Nanobody substitutions against a Herbaspirillum WGR domain-containing protein

The target was a WGR domain-containing protein from Herbaspirillum: MKKIEFNGYLIVYLTDNLFGRWRGSFAVLKNRAEVSRGSLPLQARSAEDAESELLAAAKRCMAHPLAA

The starting nanobody, numbered sequentially along its chain, was: EVQLVESGGGLVQPGRSLTLSCAASGFIDDIDLVGWYRQAPGKQRELVAAIQDGEPLYADSVKGRFTISRDNAKNSIYLQMNSLRPEDTALYYCALRRFQILRGSVEVKTYWGQGTQVTVSS

Backbone model:
């Protein structure tokens, strides 16, 4: 499990490799409250790429745009 | 906190069926992964079947023979094992992963049962 801060949000995320298929789970928090969470399959072929893909998906679920 | 109890294992002949059950107790909200693992003597524990985000997934060695299911009302996970083969002989474990947000913090914990033995032999 990993976490980062981005534009005032806390993103917590992890990835799984199930039968050679990457999947990920994330939560997005603001002011200590859940804004969004999700779980999805990932197209990546490595753990590092899977985390990058998952993090990109989590950022798309934030309530505010990146320029905000 | 969460306790898992597997049952339904036994000694059966090749080609027969068994249903494994995993009863969960305690608070089981926020489960993001459920799975059945097995460990044969001298081998590493391997994932056999899982449910993640409502989607069942299977190891190639069991596809078409095994079916994982979940009954939320009974807090139970099942593994239907059909057309059993000697190579399915193993100790079978149920696992749950809880992905929980509490008071602005995220907690991730995997719970394991003690296992139930399945032996397929003539």

Every structure and outcome here came from computational prediction, and none was measured in a laboratory.

1. With Tyr58Trp, Arg97Ile, Phe99Ile and Val106Trp, the binder was predicted to bind far worse than the starting design. In its CDR3, Arg97 had formed a salt bridge with target Asp16, while Phe99 had rested on target Leu14, Ser25, Phe26 and Ala27. No reliable pose emerged, and no single substitution could be blamed.

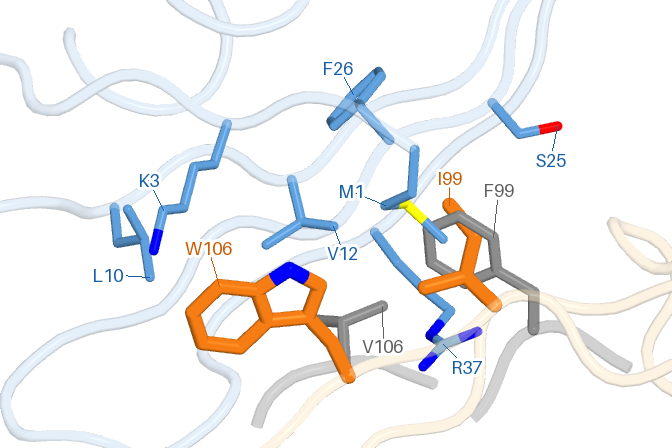
Phe99Ile and Val106Trp near target Met1, Val12 and Phe26, with old side chains gray, new ones orange and target residues blue. Dashes in these pictures mark polar contacts in a single prediction; some don't hold up in repeat predictions, and the text doesn't count them.

2. Gln52Asp and Arg97Leu made predicted binding far weaker. Gln52, in CDR2, had hydrogen-bonded to target Asp16 and Arg23. The candidate could not be placed with confidence, but adding a negative charge near that aspartate while removing its positive partner plausibly cost a great deal.

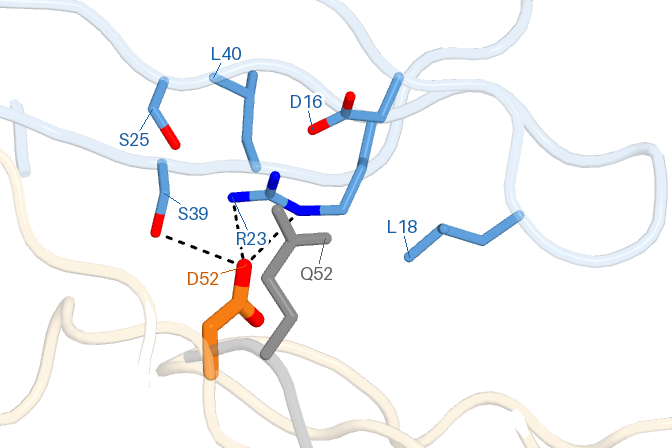
Gln52Asp near target Asp16, Arg23 and Ser25.

3. The modelled effect of Asp30Gln, Asp53His, Arg97Phe and Phe99Ile on binding was severely detrimental. Binder Asp30 had paired with target Arg37, and binder Arg97 with target Asp16. Their neutral replacements could supply neither salt bridge, a possible explanation, although the new geometry was uncertain.

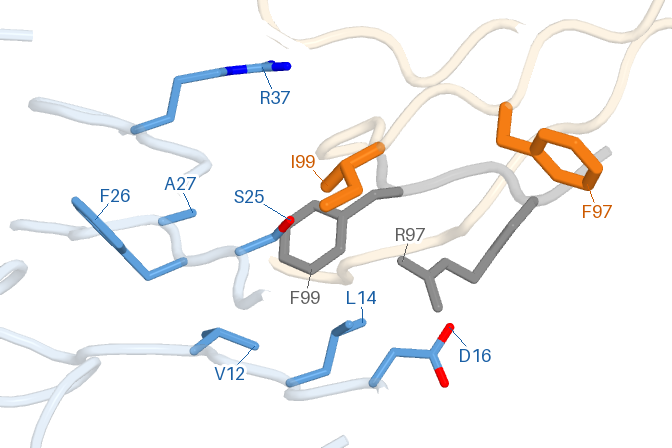
Phe99Ile and Arg97Phe near target Leu14, Asp16 and Phe26.

4. The Tyr58Val and Ala59Asp candidate was expected to bind about as strongly as the starting design, which remained the current lead. In CDR2, position 58 still only grazed target Phe19, and position 59 still leaned against it. This edge apparently tolerated both a smaller side chain and a charge.

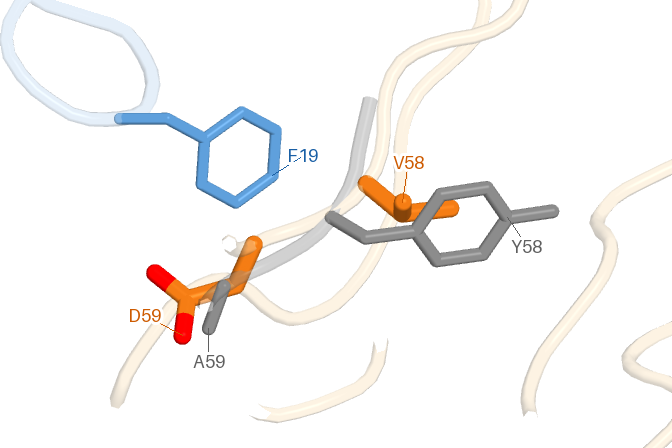
Ala59Asp and Tyr58Val beside target Phe19.

5. For Tyr58Phe with Arg97Asn, the prediction was worse binding. The short, neutral asparagine lost the arginine's contacts with target Leu14 and Asp16, whereas binder position 58 stayed peripheral. CDR1 also rearranged, with Asp29 replacing Asp30 as the partner of target Arg37. Losing Arg97 seemed the likelier cause.

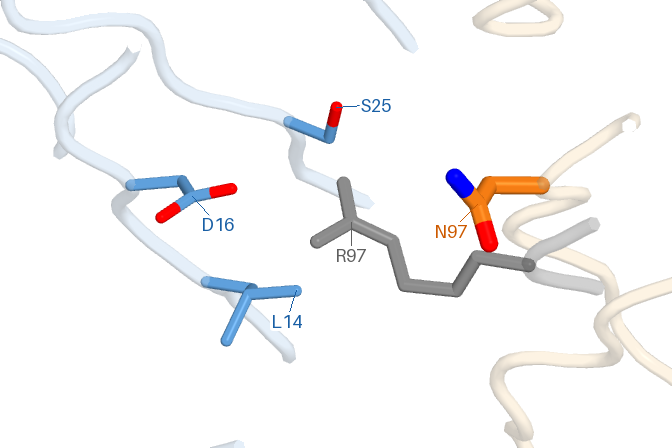
Arg97Asn near target Leu14, Asp16 and Ser25.

6. With Leu57Asn and Tyr58Gly, the binder was predicted to bind about equally well, and neither was kept. Position 57 gave up target Leu18 but retained target Phe19, which binder Ala50 now also met. That new contact may have offset the loss.

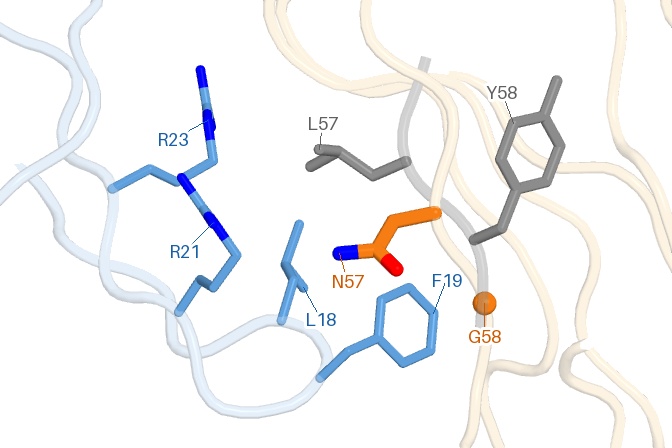
Leu57Asn and Tyr58Gly near target Leu18 and Phe19.

7. Asp30Arg and Leu33Ala, both in CDR1, made computed binding weaker. Asp30 had formed a salt bridge with target Arg37, and Leu33 had just brushed target Leu18. Two facing arginines might have repelled each other, but there was no dependable structure to confirm it.

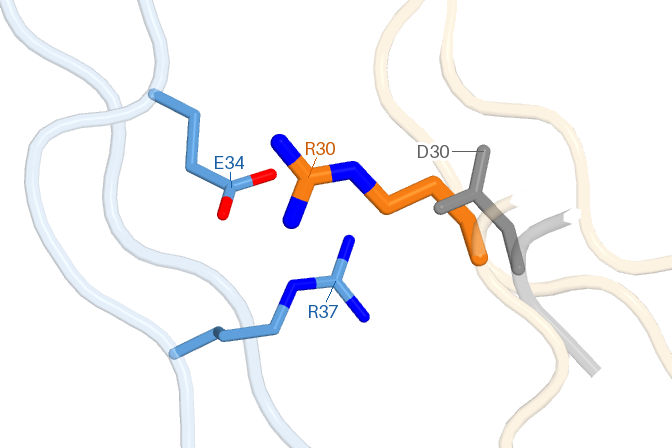
Asp30Arg near target Glu34 and Arg37.

8. The predicted effect of Tyr58Leu and Val106Leu on binding was detrimental. Leu106, in CDR3, lay against target Met1 and Val12 as the valine had, and binder position 58 still skimmed target Phe19. The contacts did not explain the decline.

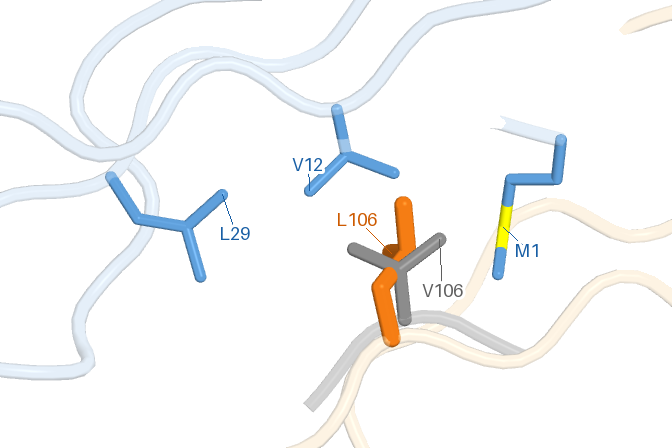
Val106Leu near target Met1, Val12 and Leu29.

9. The Gln52Asn and Phe99Arg candidate was expected to bind far less strongly, and it yielded no trustworthy pose. Arginine introduced a charge where the binder's ring had covered a largely nonpolar patch around target Leu14 and Phe26. The shorter Asn52 may also have fallen short of target Asp16 and Arg23.

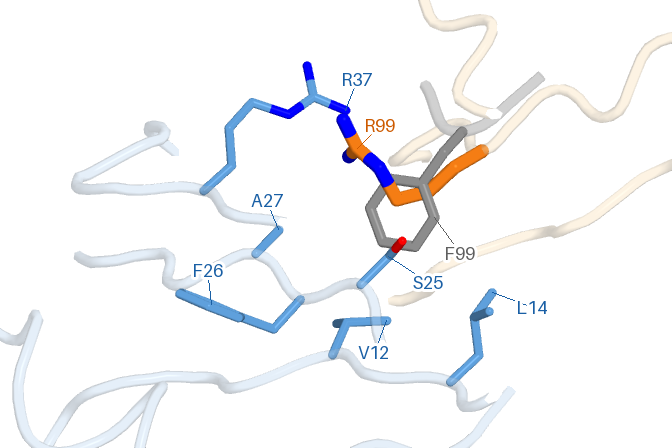
Phe99Arg, laid onto the earlier design's pose, near target Leu14, Ser25 and Phe26.

10. For Gln52Lys, Glu55Trp, Arg97Asn and Ile101Tyr, the prediction was far worse binding. Binder Glu55 and Arg97 had made salt bridges with target Arg23 and Asp16, respectively. Removing both while putting a lysine near that arginine probably spoiled the charge pairing, though the new arrangement remained unresolved.

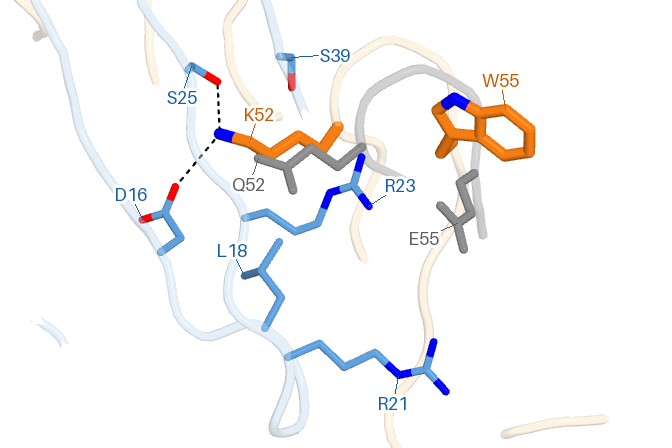
Gln52Lys and Glu55Trp near target Asp16, Arg21 and Arg23.

11. With Gln52Ile and Leu57Phe, the binder was predicted to bind better, and this candidate became the current lead. Phe57 kept the leucine's contacts with target Leu18 and Phe19 and also reached target Arg21 and Arg23, whose flat, charged groups suit an aromatic ring. Ile52 traded hydrogen bonds for packing against target Leu18 and Arg23. The broader packing apparently outweighed those lost bonds and the polar contacts lost by binder Asp30 and Asp32.

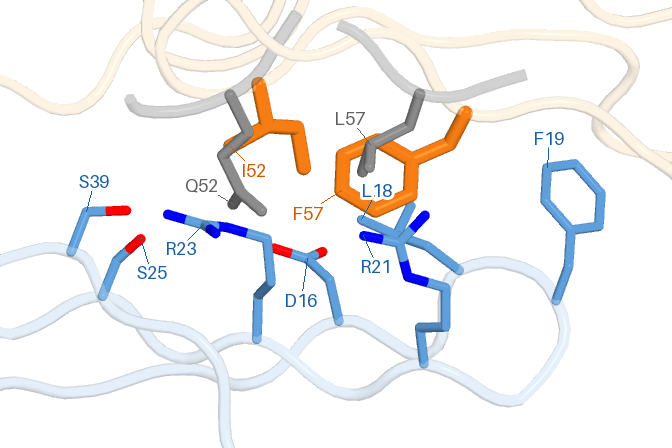
Leu57Phe and Gln52Ile near target Leu18, Phe19, Arg21 and Arg23.

12. Asp32Ser and Ile52Gln made predicted binding stronger, and both were carried forward. The restored glutamine hydrogen-bonded to target Arg23 and Ser25, while Ser32 made no lasting contact. In CDR1, Asp29 paired with target Arg37, and Ile31 settled against target Arg37 and Gly38, although some CDR2 and CDR3 contacts disappeared. The result suggested that Phe57 had mattered more than Ile52 in the previous gain, but the simultaneous substitution at position 32 left that unproven.

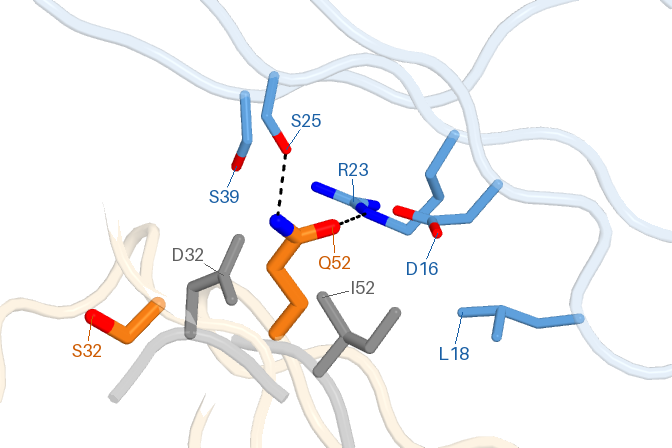
Ile52Gln and Asp32Ser near target Arg23, Ser25 and Ser39.

13. The modelled effect of Asp29Glu, Ile31Leu, Glu55His and Gly104Glu on binding was detrimental. The two CDR1 substitutions preserved their contacts, and Glu104 gained a salt bridge with target Arg32. His55, however, lost the glutamate's bridges to target Arg21 and Arg23, which seemed the likeliest cost.

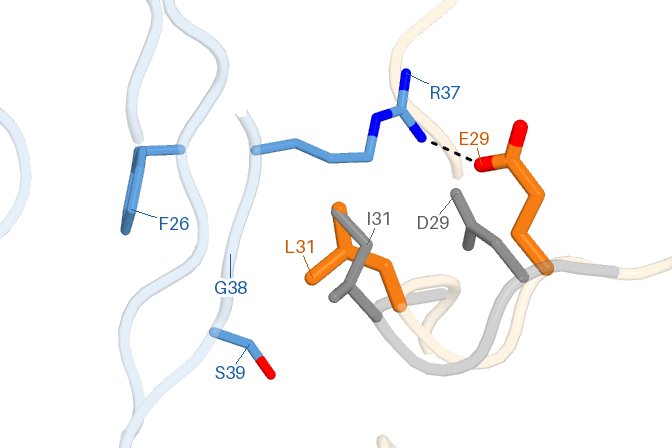
Ile31Leu and Asp29Glu near target Arg37, Gly38 and Ser39.

14. The Glu55Tyr, Ala59Val, Arg103His and Gly104Asn candidate was expected to bind less strongly than the current lead. Position 55 again lost its salt bridges with target Arg21 and Arg23, and position 103 lost a backbone hydrogen bond to target Arg32. The repetition pointed toward a preference for an acid at binder position 55, without isolating it.

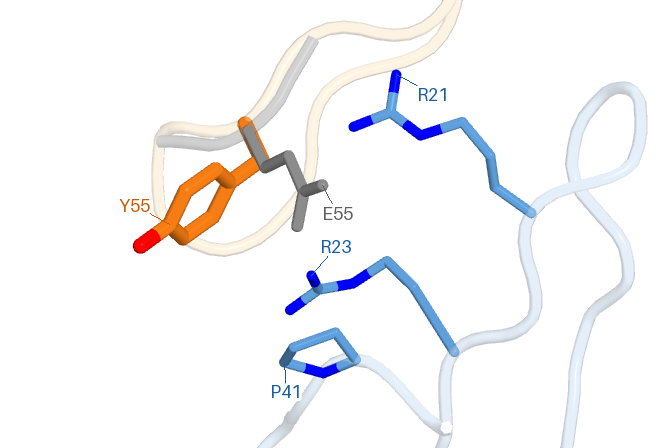
Glu55Tyr near target Arg21, Arg23 and Pro41.

15. For Asp53Thr with Phe57Asn, the prediction was worse binding. Thr53 preserved a hydrogen bond to target Ser39. Asn57 hydrogen-bonded to target Arg21 but no longer lay against the two arginines, and binder Glu55 lost its bridge to target Arg21. Asparagine had roughly matched leucine in candidate 6, so the ring probably offered something that both lacked.

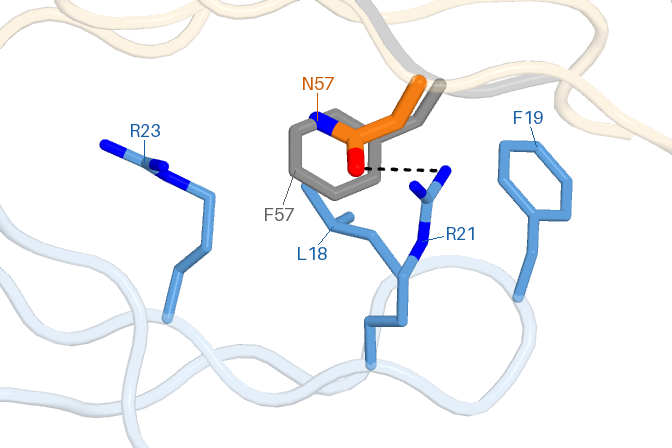
Phe57Asn near target Leu18, Phe19, Arg21 and Arg23.

16. With Val34Leu, Arg98Leu, Phe99Leu and Ile101Leu, the binder was predicted to bind better, and all four entered the current lead. Leu99 stayed on target Leu14, Ser25 and Phe26 and made a backbone hydrogen bond to target Arg37. Leu101 touched the target only lightly, and binder positions 34 and 98 made no persistent contact before or after. The contacts gave no clear reason for the gain, though the substitutions may have influenced the shape of CDR3.

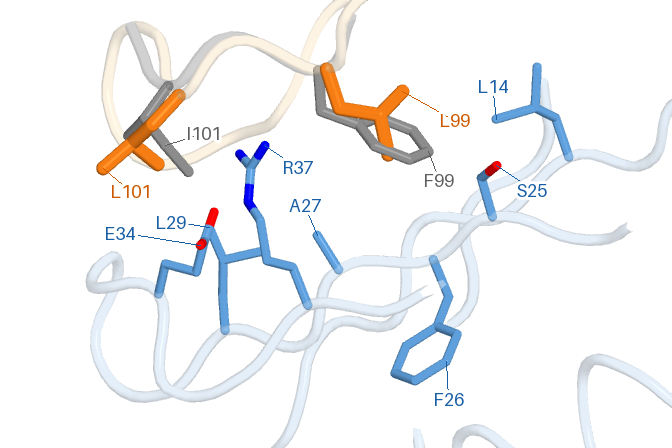
Phe99Leu and Ile101Leu near target Leu14, Phe26, Glu34 and Arg37.

17. Arg97Thr and Val108Tyr made computed binding far weaker. The tyrosine, in CDR3, extended beyond target Met1 to Val12, Tyr13, Leu14 and Ser25, and hydrogen-bonded to the target backbone. Yet Thr97 lost the salt bridge to target Asp16, and binder Leu99 came away from target Leu14 and Ser25. The added contacts apparently could not compensate, and the tyrosine may itself have crowded Leu99.

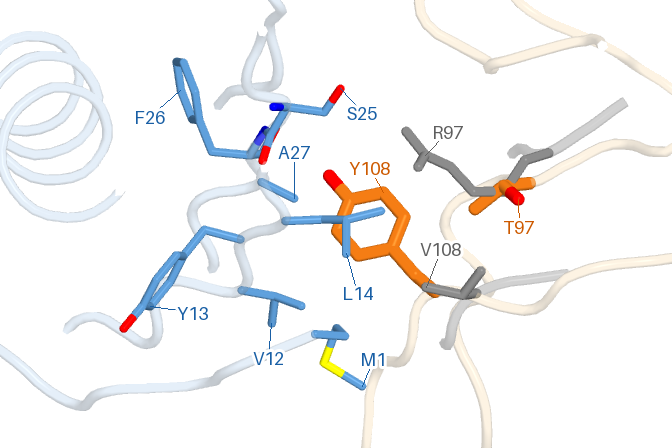
Val108Tyr and Arg97Thr near target Met1, Val12, Leu14 and Ser25.

18. The predicted effect of Ile31Glu and Tyr58Phe on binding was detrimental. Ile31 had lain along target Arg37, Gly38 and Ser39, but the glutamate scarcely reached that strand and formed no salt bridge with the arginine. Binder position 58 remained marginal, so the lost packing was the likelier cause, despite new polar contacts from binder Asp53.

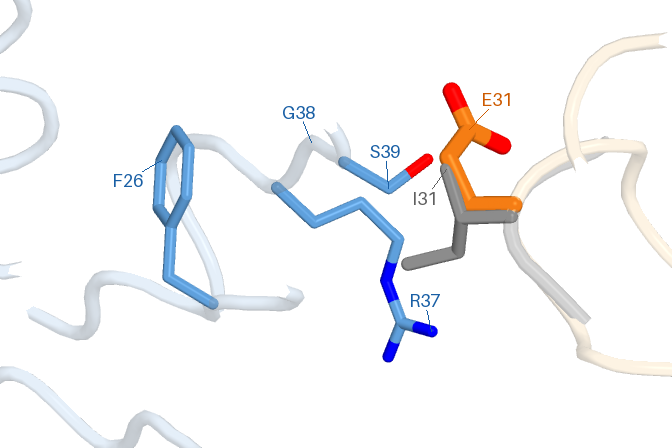
Ile31Glu near target Arg37, Gly38 and Ser39.

Candidate 16 was the best design overall, with a confidently modelled interface and far better predicted binding than the start. It carried Asp32Ser, Val34Leu, Leu57Phe, Arg98Leu, Phe99Leu and Ile101Leu.

Its sequence was: EVQLVESGGGLVQPGRSLTLSCAASGFIDDISLLGWYRQAPGKQRELVAAIQDGEPFYADSVKGRFTISRDNAKNSIYLQMNSLRPEDTALYYCALRLLQLLRGSVEVKTYWGQGTQVTVSS

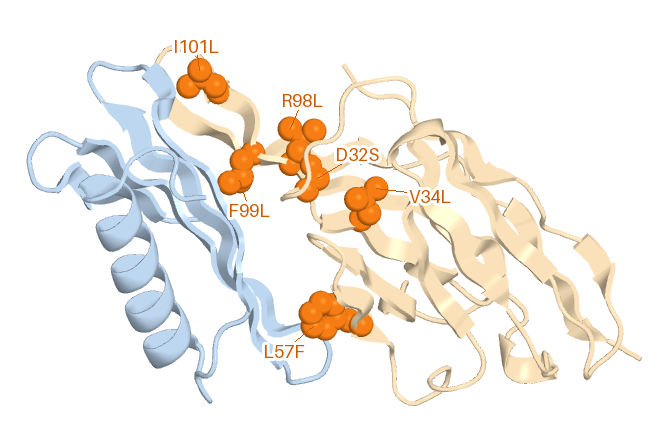
The whole final complex, with the target pale blue, the binder pale orange and side chains that differ from the start as orange spheres.

The predictions favored a binder that matched the charges on the target's strands: Arg97 opposite target Asp16, Glu55 opposite target Arg21 and Arg23, and a CDR1 acid opposite target Arg37. Around these, they favored an aromatic ring at 57 spanning target Leu18, Phe19 and the arginine pair, a nonpolar side chain at 31, and leucine or phenylalanine at 99 over target Leu14 and Phe26. Glutamine at 52 supplied hydrogen bonds, although isoleucine was also accommodated.

The clearest thing to avoid was replacing binder Arg97, since every candidate that did so was predicted to bind worse. Removing the acid at binder position 55, or placing a charge at 31, 52 or 99, also accompanied poorer predictions. Because substitutions always came in groups, these preferences remained inferences.